Client: The target is an M67 family peptidase from a Candidatus Bathyarchaeota archaeon, with this sequence: MFVRIRESQIKLLIDEACCRNPIEACALLFGESSKDICFVKKVVVTPNILSSAIEFQISPELIVAELKKAETEGLELVGIFHSHPTTPYPSVVDLENMKLWVNVFWLIFSLTEGKIAVHLIRNKVLEEMELEIMS

The starting minibinder is: MKITVYLNPRTGALAIRFGDRPPYVLALGRREDLPAVLDLLLADADPEDAEAIRRAEEDGTVEIEVGDDTVTLTVDPDAVR

Consultant: All the structures and effects we discuss are computed predictions for the interface, not measurements.

Client: Round one is Phe18Ile/Ala36Ser/Leu41Phe/Arg81Glu. In the binder, Phe18 rests on target Leu67 and Lys68, Ala36 on Glu61 and Leu41 on Val64, while Arg81 grazes Leu100. How does the interaction change?

Consultant: It is predicted to be greatly diminished, with no reliable placement on the target. Shrinking one hydrophobic side chain and enlarging another may spoil the fit against the target's helix. The start remains the working design.

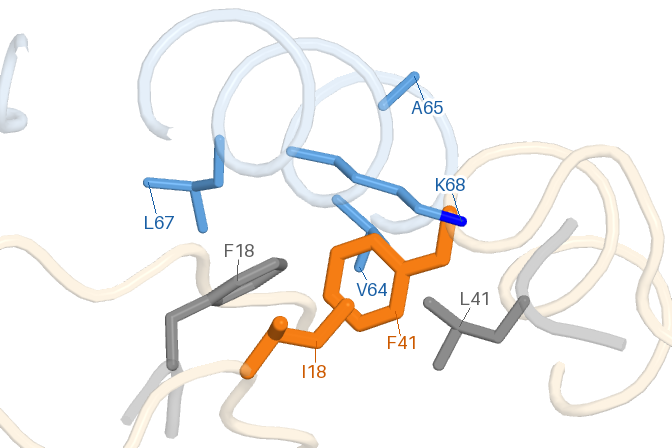
Phe18Ile and Leu41Phe overlaid on the earlier pose near target Val64, Leu67 and Lys68, with old side chains gray, new ones orange and target residues blue. Here and below, any dashes link polar atoms that lie close in one sampled model; the text follows the consensus of the predictions, so the two can differ.

Client: Next is Val25Ala/Leu26Met/Leu28Met/Ala36Ser. Val25 brushes target Leu100, Leu26 meets Trp101, Leu28 covers Ile63 and Val64, and Ala36 meets Glu61. Should this bind worse?

Consultant: Yes, far worse in the prediction, and no clear pose emerges. Flexible methionines may fill this greasy patch less snugly than leucines, though four edits share the result.

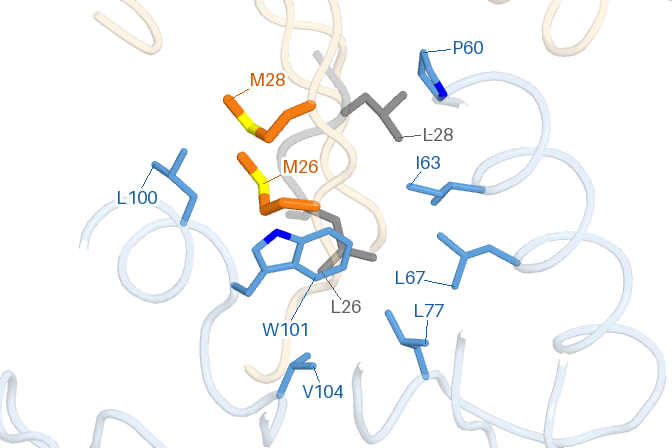
Leu28Met and Leu26Met near target Ile63, Leu67, Leu100 and Trp101.

Client: What is your verdict on Phe18Trp/Pro23Leu/Val25His/Leu41Met? Phe18, Val25 and Leu41 have the contacts already mentioned, and Pro23 has no steady partner.

Consultant: Unfavourable; predicted binding falls sharply and the placement is uncertain. Tryptophan adds bulk and losing proline may loosen the binder's loop, but neither is tested alone.

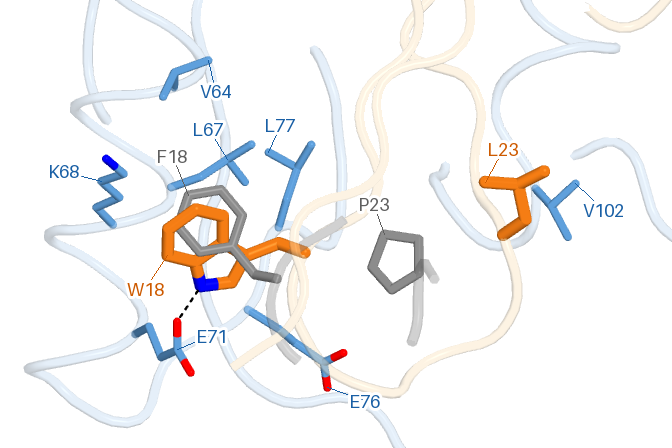
Phe18Trp and Pro23Leu near target Leu67, Lys68, Glu71 and Val102.

Client: Does Phe18Leu/Arg21Ile/Pro22Asp/Leu40Phe impair binding? Besides Phe18's contacts, Arg21 forms a salt bridge with target Glu71, Leu40 lies on Val64 and Ala65, and Pro22 is free.

Consultant: Yes, severely, according to the model, which finds no dependable pose. Isoleucine cannot make that salt bridge, and a ring at position 40 may crowd the target's helix.

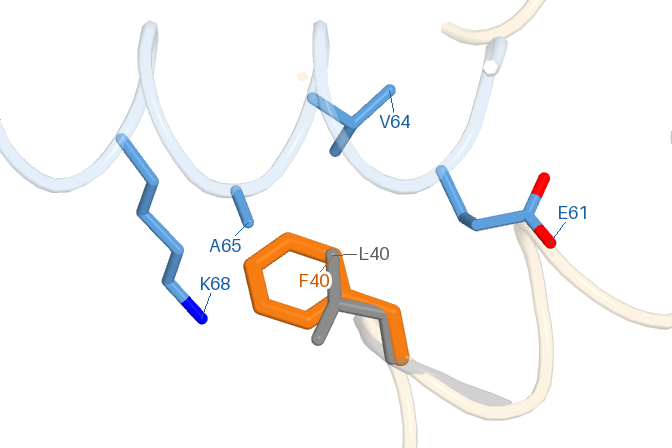
Leu40Phe overlaid on the earlier pose near target Glu61, Val64, Ala65 and Lys68.

Client: Weaker or stronger with Pro22His/Leu28Tyr/Asp33Glu? Pro22 is free, Leu28 sits on target Ile63 and Val64, and Asp33 on Pro60.

Consultant: Predicted weaker, though less drastically, again without a trustworthy pose. Tyrosine may be too large and polar for the site leucine fills.

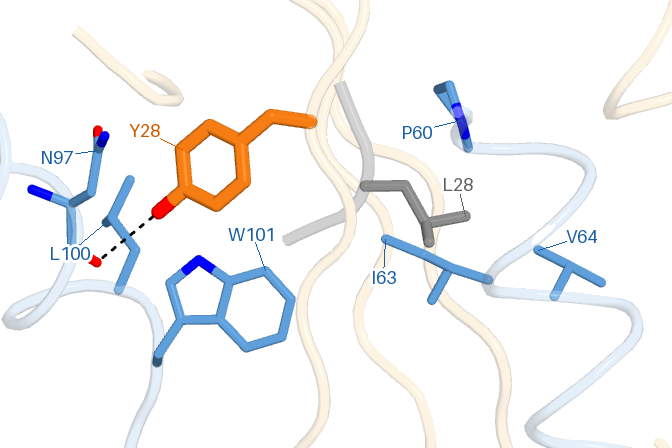
Leu28Tyr near target Pro60, Ile63, Val64 and Trp101.

Client: What does Ala27Asp/Leu41Ala/Asp69Glu do to the interaction? Ala27 touches target Leu100, Leu41 touches Val64, and Asp69 pairs with Lys68.

Consultant: It is expected to weaken greatly, and the binder finds no settled position. A charge beside Leu100 and less cover for Val64 are both plausible costs.

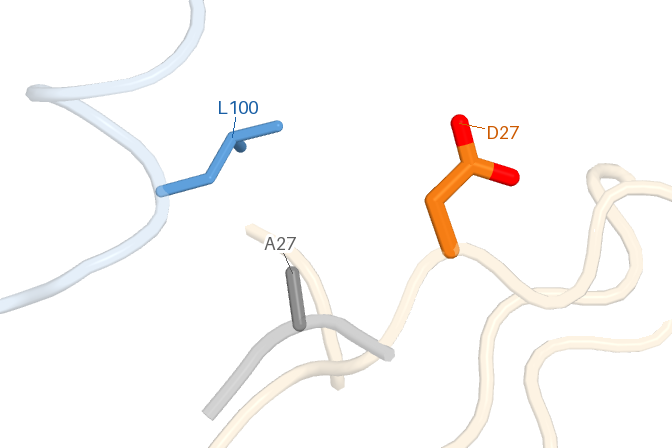
Ala27Asp overlaid on the earlier pose beside target Leu100.

Client: Should Leu26Phe/Leu28Ser/Val37Leu/Asp69Ser bind worse? The old residues meet, respectively, target Trp101, Ile63 and Val64, Pro60 and Val64, and Lys68.

Consultant: Yes, much worse by prediction, with no convincing pose. The serines give up a hydrophobic side chain and a salt-bridging charge, which could both matter. The working design is still the start.

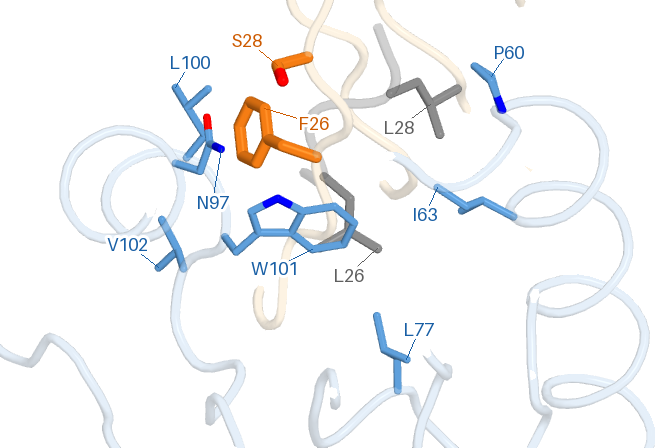
Leu26Phe and Leu28Ser near target Pro60, Ile63, Leu100 and Trp101.

Client: And your verdict on Arg81Leu? That terminal arginine only skims target Leu100.

Consultant: Favourable; predicted binding goes up, and this becomes the working design. Leu81 has no steady contact. Elsewhere, binder Val25 gains target Trp101, Leu26 gains Pro60 and a backbone hydrogen bond to Gln57, and Ala27 leaves Leu100. The effect seems indirect, and the contacts do not show its cause.

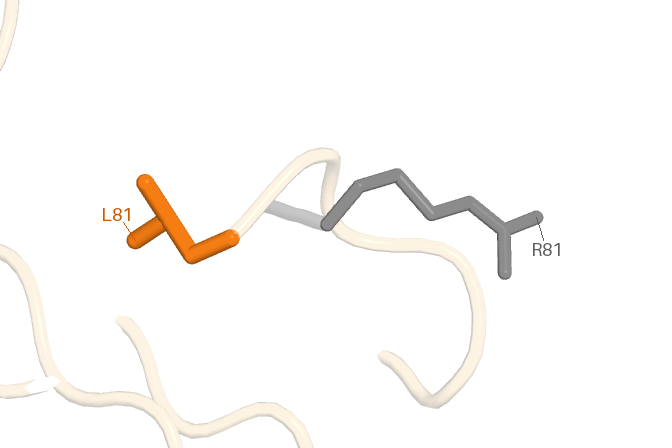
Arg81Leu, with no target residue close enough to draw.

Client: Does Ile16Leu/Tyr24Phe/Val25Phe/Ala36Asn impair binding? Ile16 meets target Val64; Tyr24 meets Leu67, Leu77 and Trp101; Val25 meets Leu100 and Trp101; and Ala36 meets Glu61.

Consultant: Yes, the modelled loss is large and the pose unresolved. Isoleucine and valine branch near the backbone and favour strands, so replacing both may unsettle the binder's sheet.

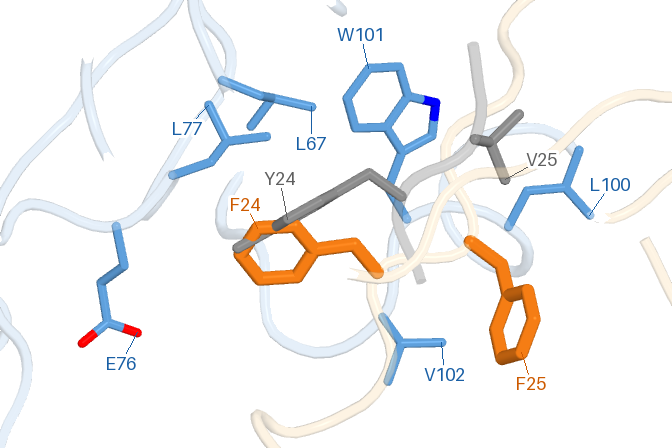
Tyr24Phe and Val25Phe near target Leu67, Leu77, Leu100 and Trp101.

Client: Weaker or stronger with Val37Ala? This valine in the binder's helix lies against target Pro60 and Val64.

Consultant: Far weaker, the prediction says, with no secure placement. This lone edit isolates Val37. Its methyl groups probably fill space against the target's helix that alanine leaves empty.

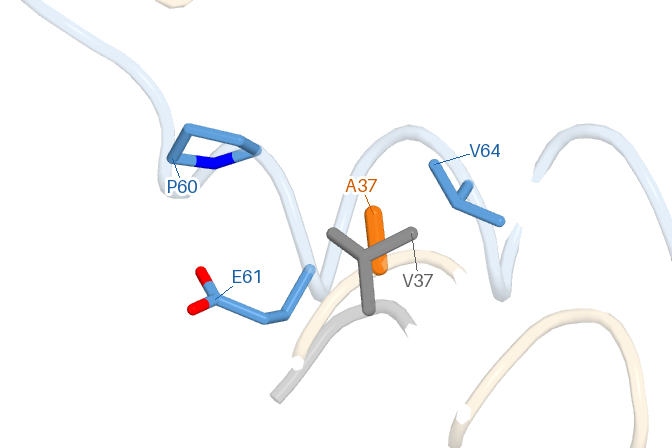
Val37Ala near target Pro60, Glu61 and Val64.

Client: How does Arg30Ile alter the interaction? Arg30 leans on target Gln57.

Consultant: The computed interaction is much diminished, and no firm pose remains. A long, polar side chain may suit this spot beside glutamine better than a short, greasy one.

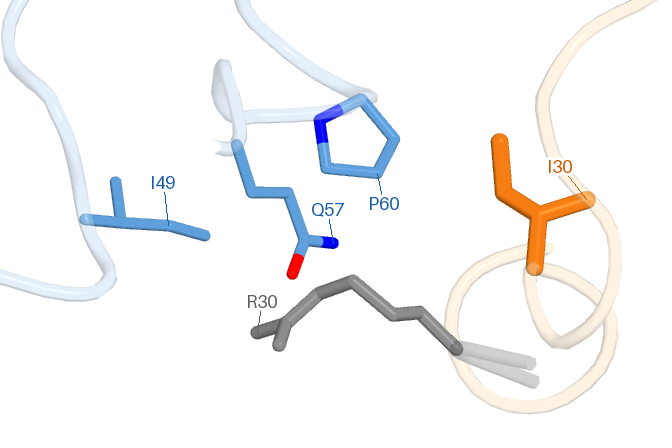
Arg30Ile near target Ile49, Gln57 and Pro60.

Client: Should Ile3Pro bind worse? Ile3, in the binder's first strand, hardly reaches target Lys68.

Consultant: Yes, far worse in the model, with the placement in doubt. So faint a contact hardly explains that. Proline lacks the backbone hydrogen that strands use for pairing, so the fold itself probably suffers.

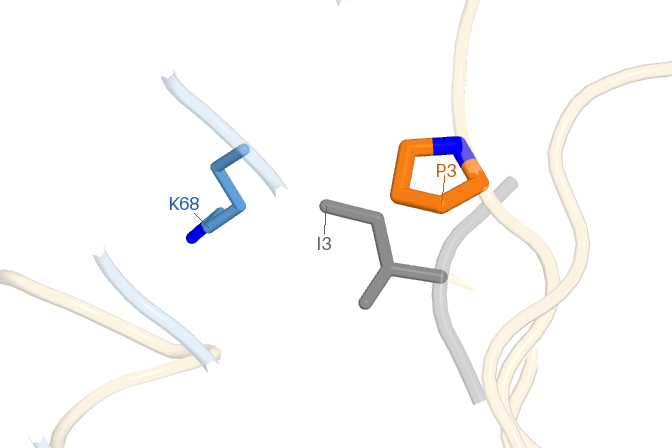
Ile3Pro beside target Lys68.

Client: What verdict for Met1Lys/Ala13Arg/Leu26Ile/Leu40Val? Met1 touches target Glu71 and Ala13 is free. Leu26 contacts Pro60, Ile63 and Val64, with its backbone bonded to Gln57, and Leu40 covers Val64 and Ala65.

Consultant: Favourable; binding is predicted to rise, so all four edits enter the working design. The pose shifts. Ile26 now meets target Leu67, Leu77 and Trp101, Val40 adds Glu61, Lys1 stays on Glu71, and Arg13 grazes Leu100. Binder Tyr24 leaves Leu67 and Leu77, while Ala27 gains a backbone hydrogen bond with Leu100. Strand-favouring isoleucine may help that pairing, but no edit can take sole credit.

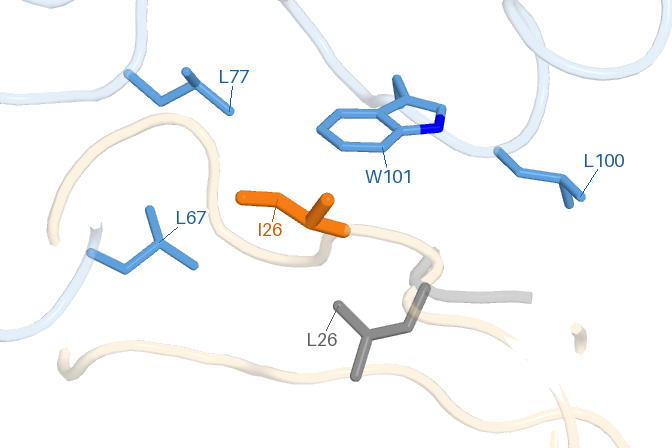
Leu26Ile near target Leu67, Leu77, Leu100 and Trp101, with the earlier binder overlaid on the variant's pose.

Client: Does Phe18Tyr/Val80Leu/Leu81Arg impair binding? Phe18 lies on target Leu67, Lys68 and Glu71, Val80 is free, and Leu81 brushes Leu100.

Consultant: No, predicted binding improves greatly, making this the working design. Tyr18 keeps those contacts, adds Val64 and hydrogen bonds to Glu71, while Leu80 and the restored Arg81 have no steady partners. The pose moves again: binder Pro22 and Pro23 reach the target loop at Asn103, and Ile26 leaves Leu67, Leu77 and Trp101 to pair its backbone with Leu100. Tyrosine plausibly helps by offering a ring for packing and a hydroxyl for the glutamate, though it is not tested alone.

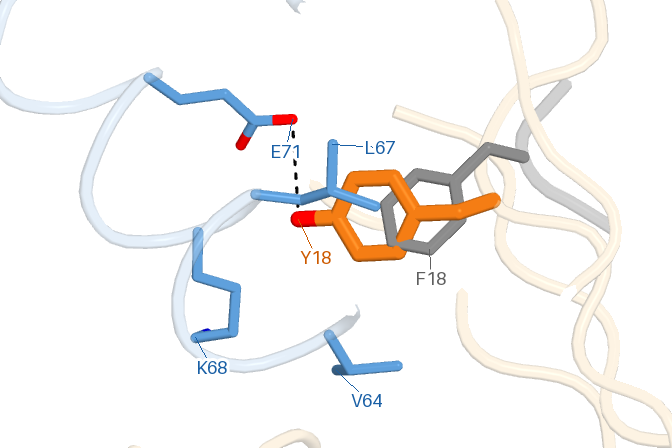
Phe18Tyr near target Val64, Leu67, Lys68 and Glu71, with the earlier binder overlaid on the variant's pose.

Client: Weaker or stronger with Ile16Ala/Ala27Val/Leu28Arg/Val40Lys? Ile16 touches target Val64, Ala27 now sits on Pro60 and Ile63, Leu28 on Leu100, and Val40 on Val64 and Ala65.

Consultant: Much weaker, as modelled, with no credible pose. Two charges replace hydrophobic contacts and position 16 shrinks, probably undermining the nonpolar centre of the interface.

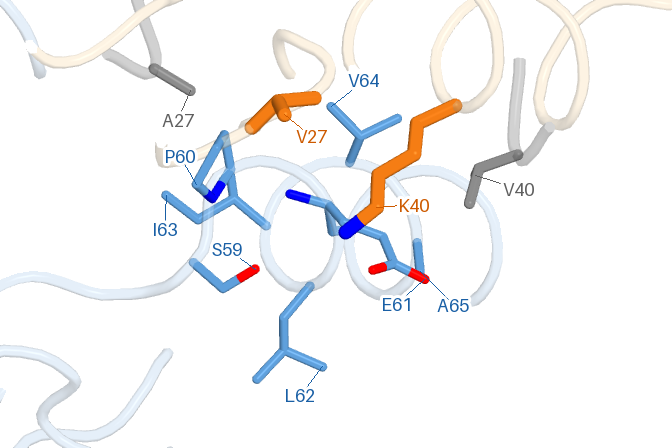
Val40Lys and Ala27Val overlaid on the earlier pose near target Pro60, Ile63, Val64 and Ala65.

Client: How does Ile16Phe/Tyr18Trp/Pro22Gln change the interaction? Ile16 meets target Val64, Tyr18 spans Val64, Leu67, Lys68 and Glu71, and Pro22 rests on Val102 and Asn103.

Consultant: It is predicted to be greatly diminished, in a shifted pose. Phe16 adds target Ile63 and Leu67, but Trp18 keeps only Leu67 and Lys68, and Gln22 has no steady contact. Binder Tyr24 also loses its backbone bond to Val102. Extra bulk apparently cannot make up for the lost hydrogen bonds and loop contacts.

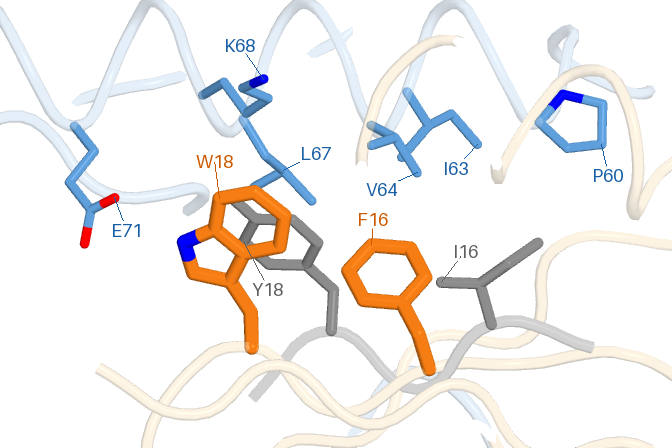
Tyr18Trp and Ile16Phe near target Ile63, Val64, Leu67, Lys68 and Glu71.

Client: Should Lys1His/Pro23Ile/Ile26Met/Val40Glu bind worse? Lys1 now forms a salt bridge with target Glu71, Pro23 touches Asn103, Ile26 packs and pairs with Leu100, and Val40 covers Val64 and Ala65.

Consultant: Yes, far worse by prediction, without a reliable pose. Histidine is usually uncharged, so a poor partner for Glu71, and Glu40 would bring a charge onto nonpolar residues near target Glu61. We keep the working design.

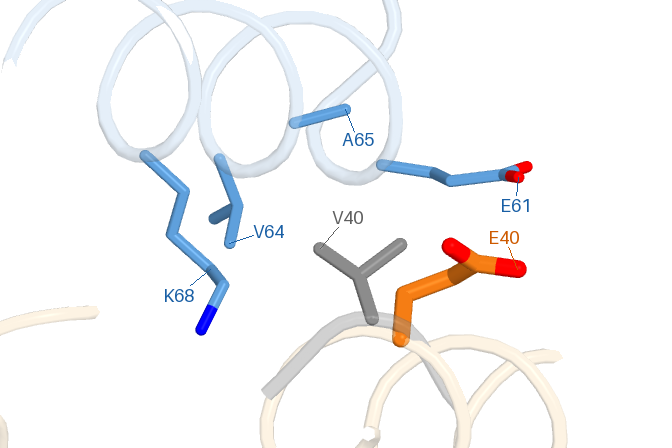
Val40Glu overlaid on the earlier pose near target Glu61, Val64, Ala65 and Lys68.

Client: Which design is best overall?

Consultant: The one carrying Met1Lys/Ala13Arg/Phe18Tyr/Leu26Ile/Leu40Val/Val80Leu, with position 81 back to arginine. It has a confidently modelled interface and is predicted to bind far better than the start. Its sequence is: KKITVYLNPRTGRLAIRYGDRPPYVIALGRREDLPAVLDVLLADADPEDAEAIRRAEEDGTVEIEVGDDTVTLTVDPDALR

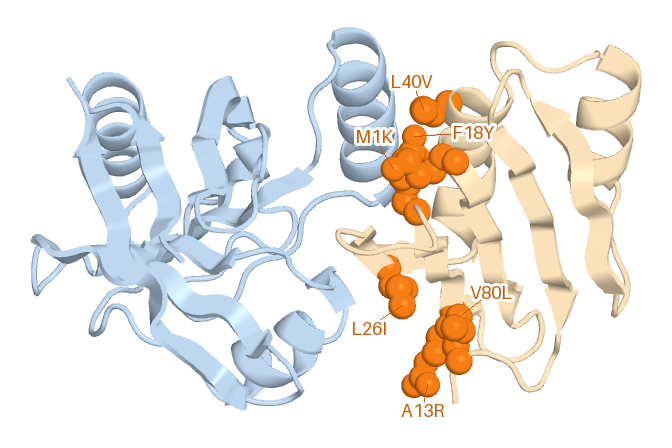
The final complex, with the target pale blue, the binder pale orange and side chains that differ from the start as orange spheres.

Client: So what does this target want from a binder?

Consultant: The predictions favour hydrophobic cover for the target helix around Pro60, Ile63, Val64 and Ala65, supplied by binder Ile16, Ala27, Val37, Val40 and Leu41. Target Glu71 suits a hydrogen bond from Tyr18 and a positive charge from Lys1. Along target Leu100 to Val102, they favour a paired strand: binder Tyr24 and Ile26 bond through their backbones, Val25 and Leu28 add nonpolar packing, and Pro22 and Pro23 meet the adjoining loop.

They disfavour shrinking Val37, replacing Arg30 with isoleucine and putting proline at position 3, each tested alone. Charges at positions 27, 28 or 40 and tryptophan at 18 also look best avoided, though that evidence comes only from combined edits.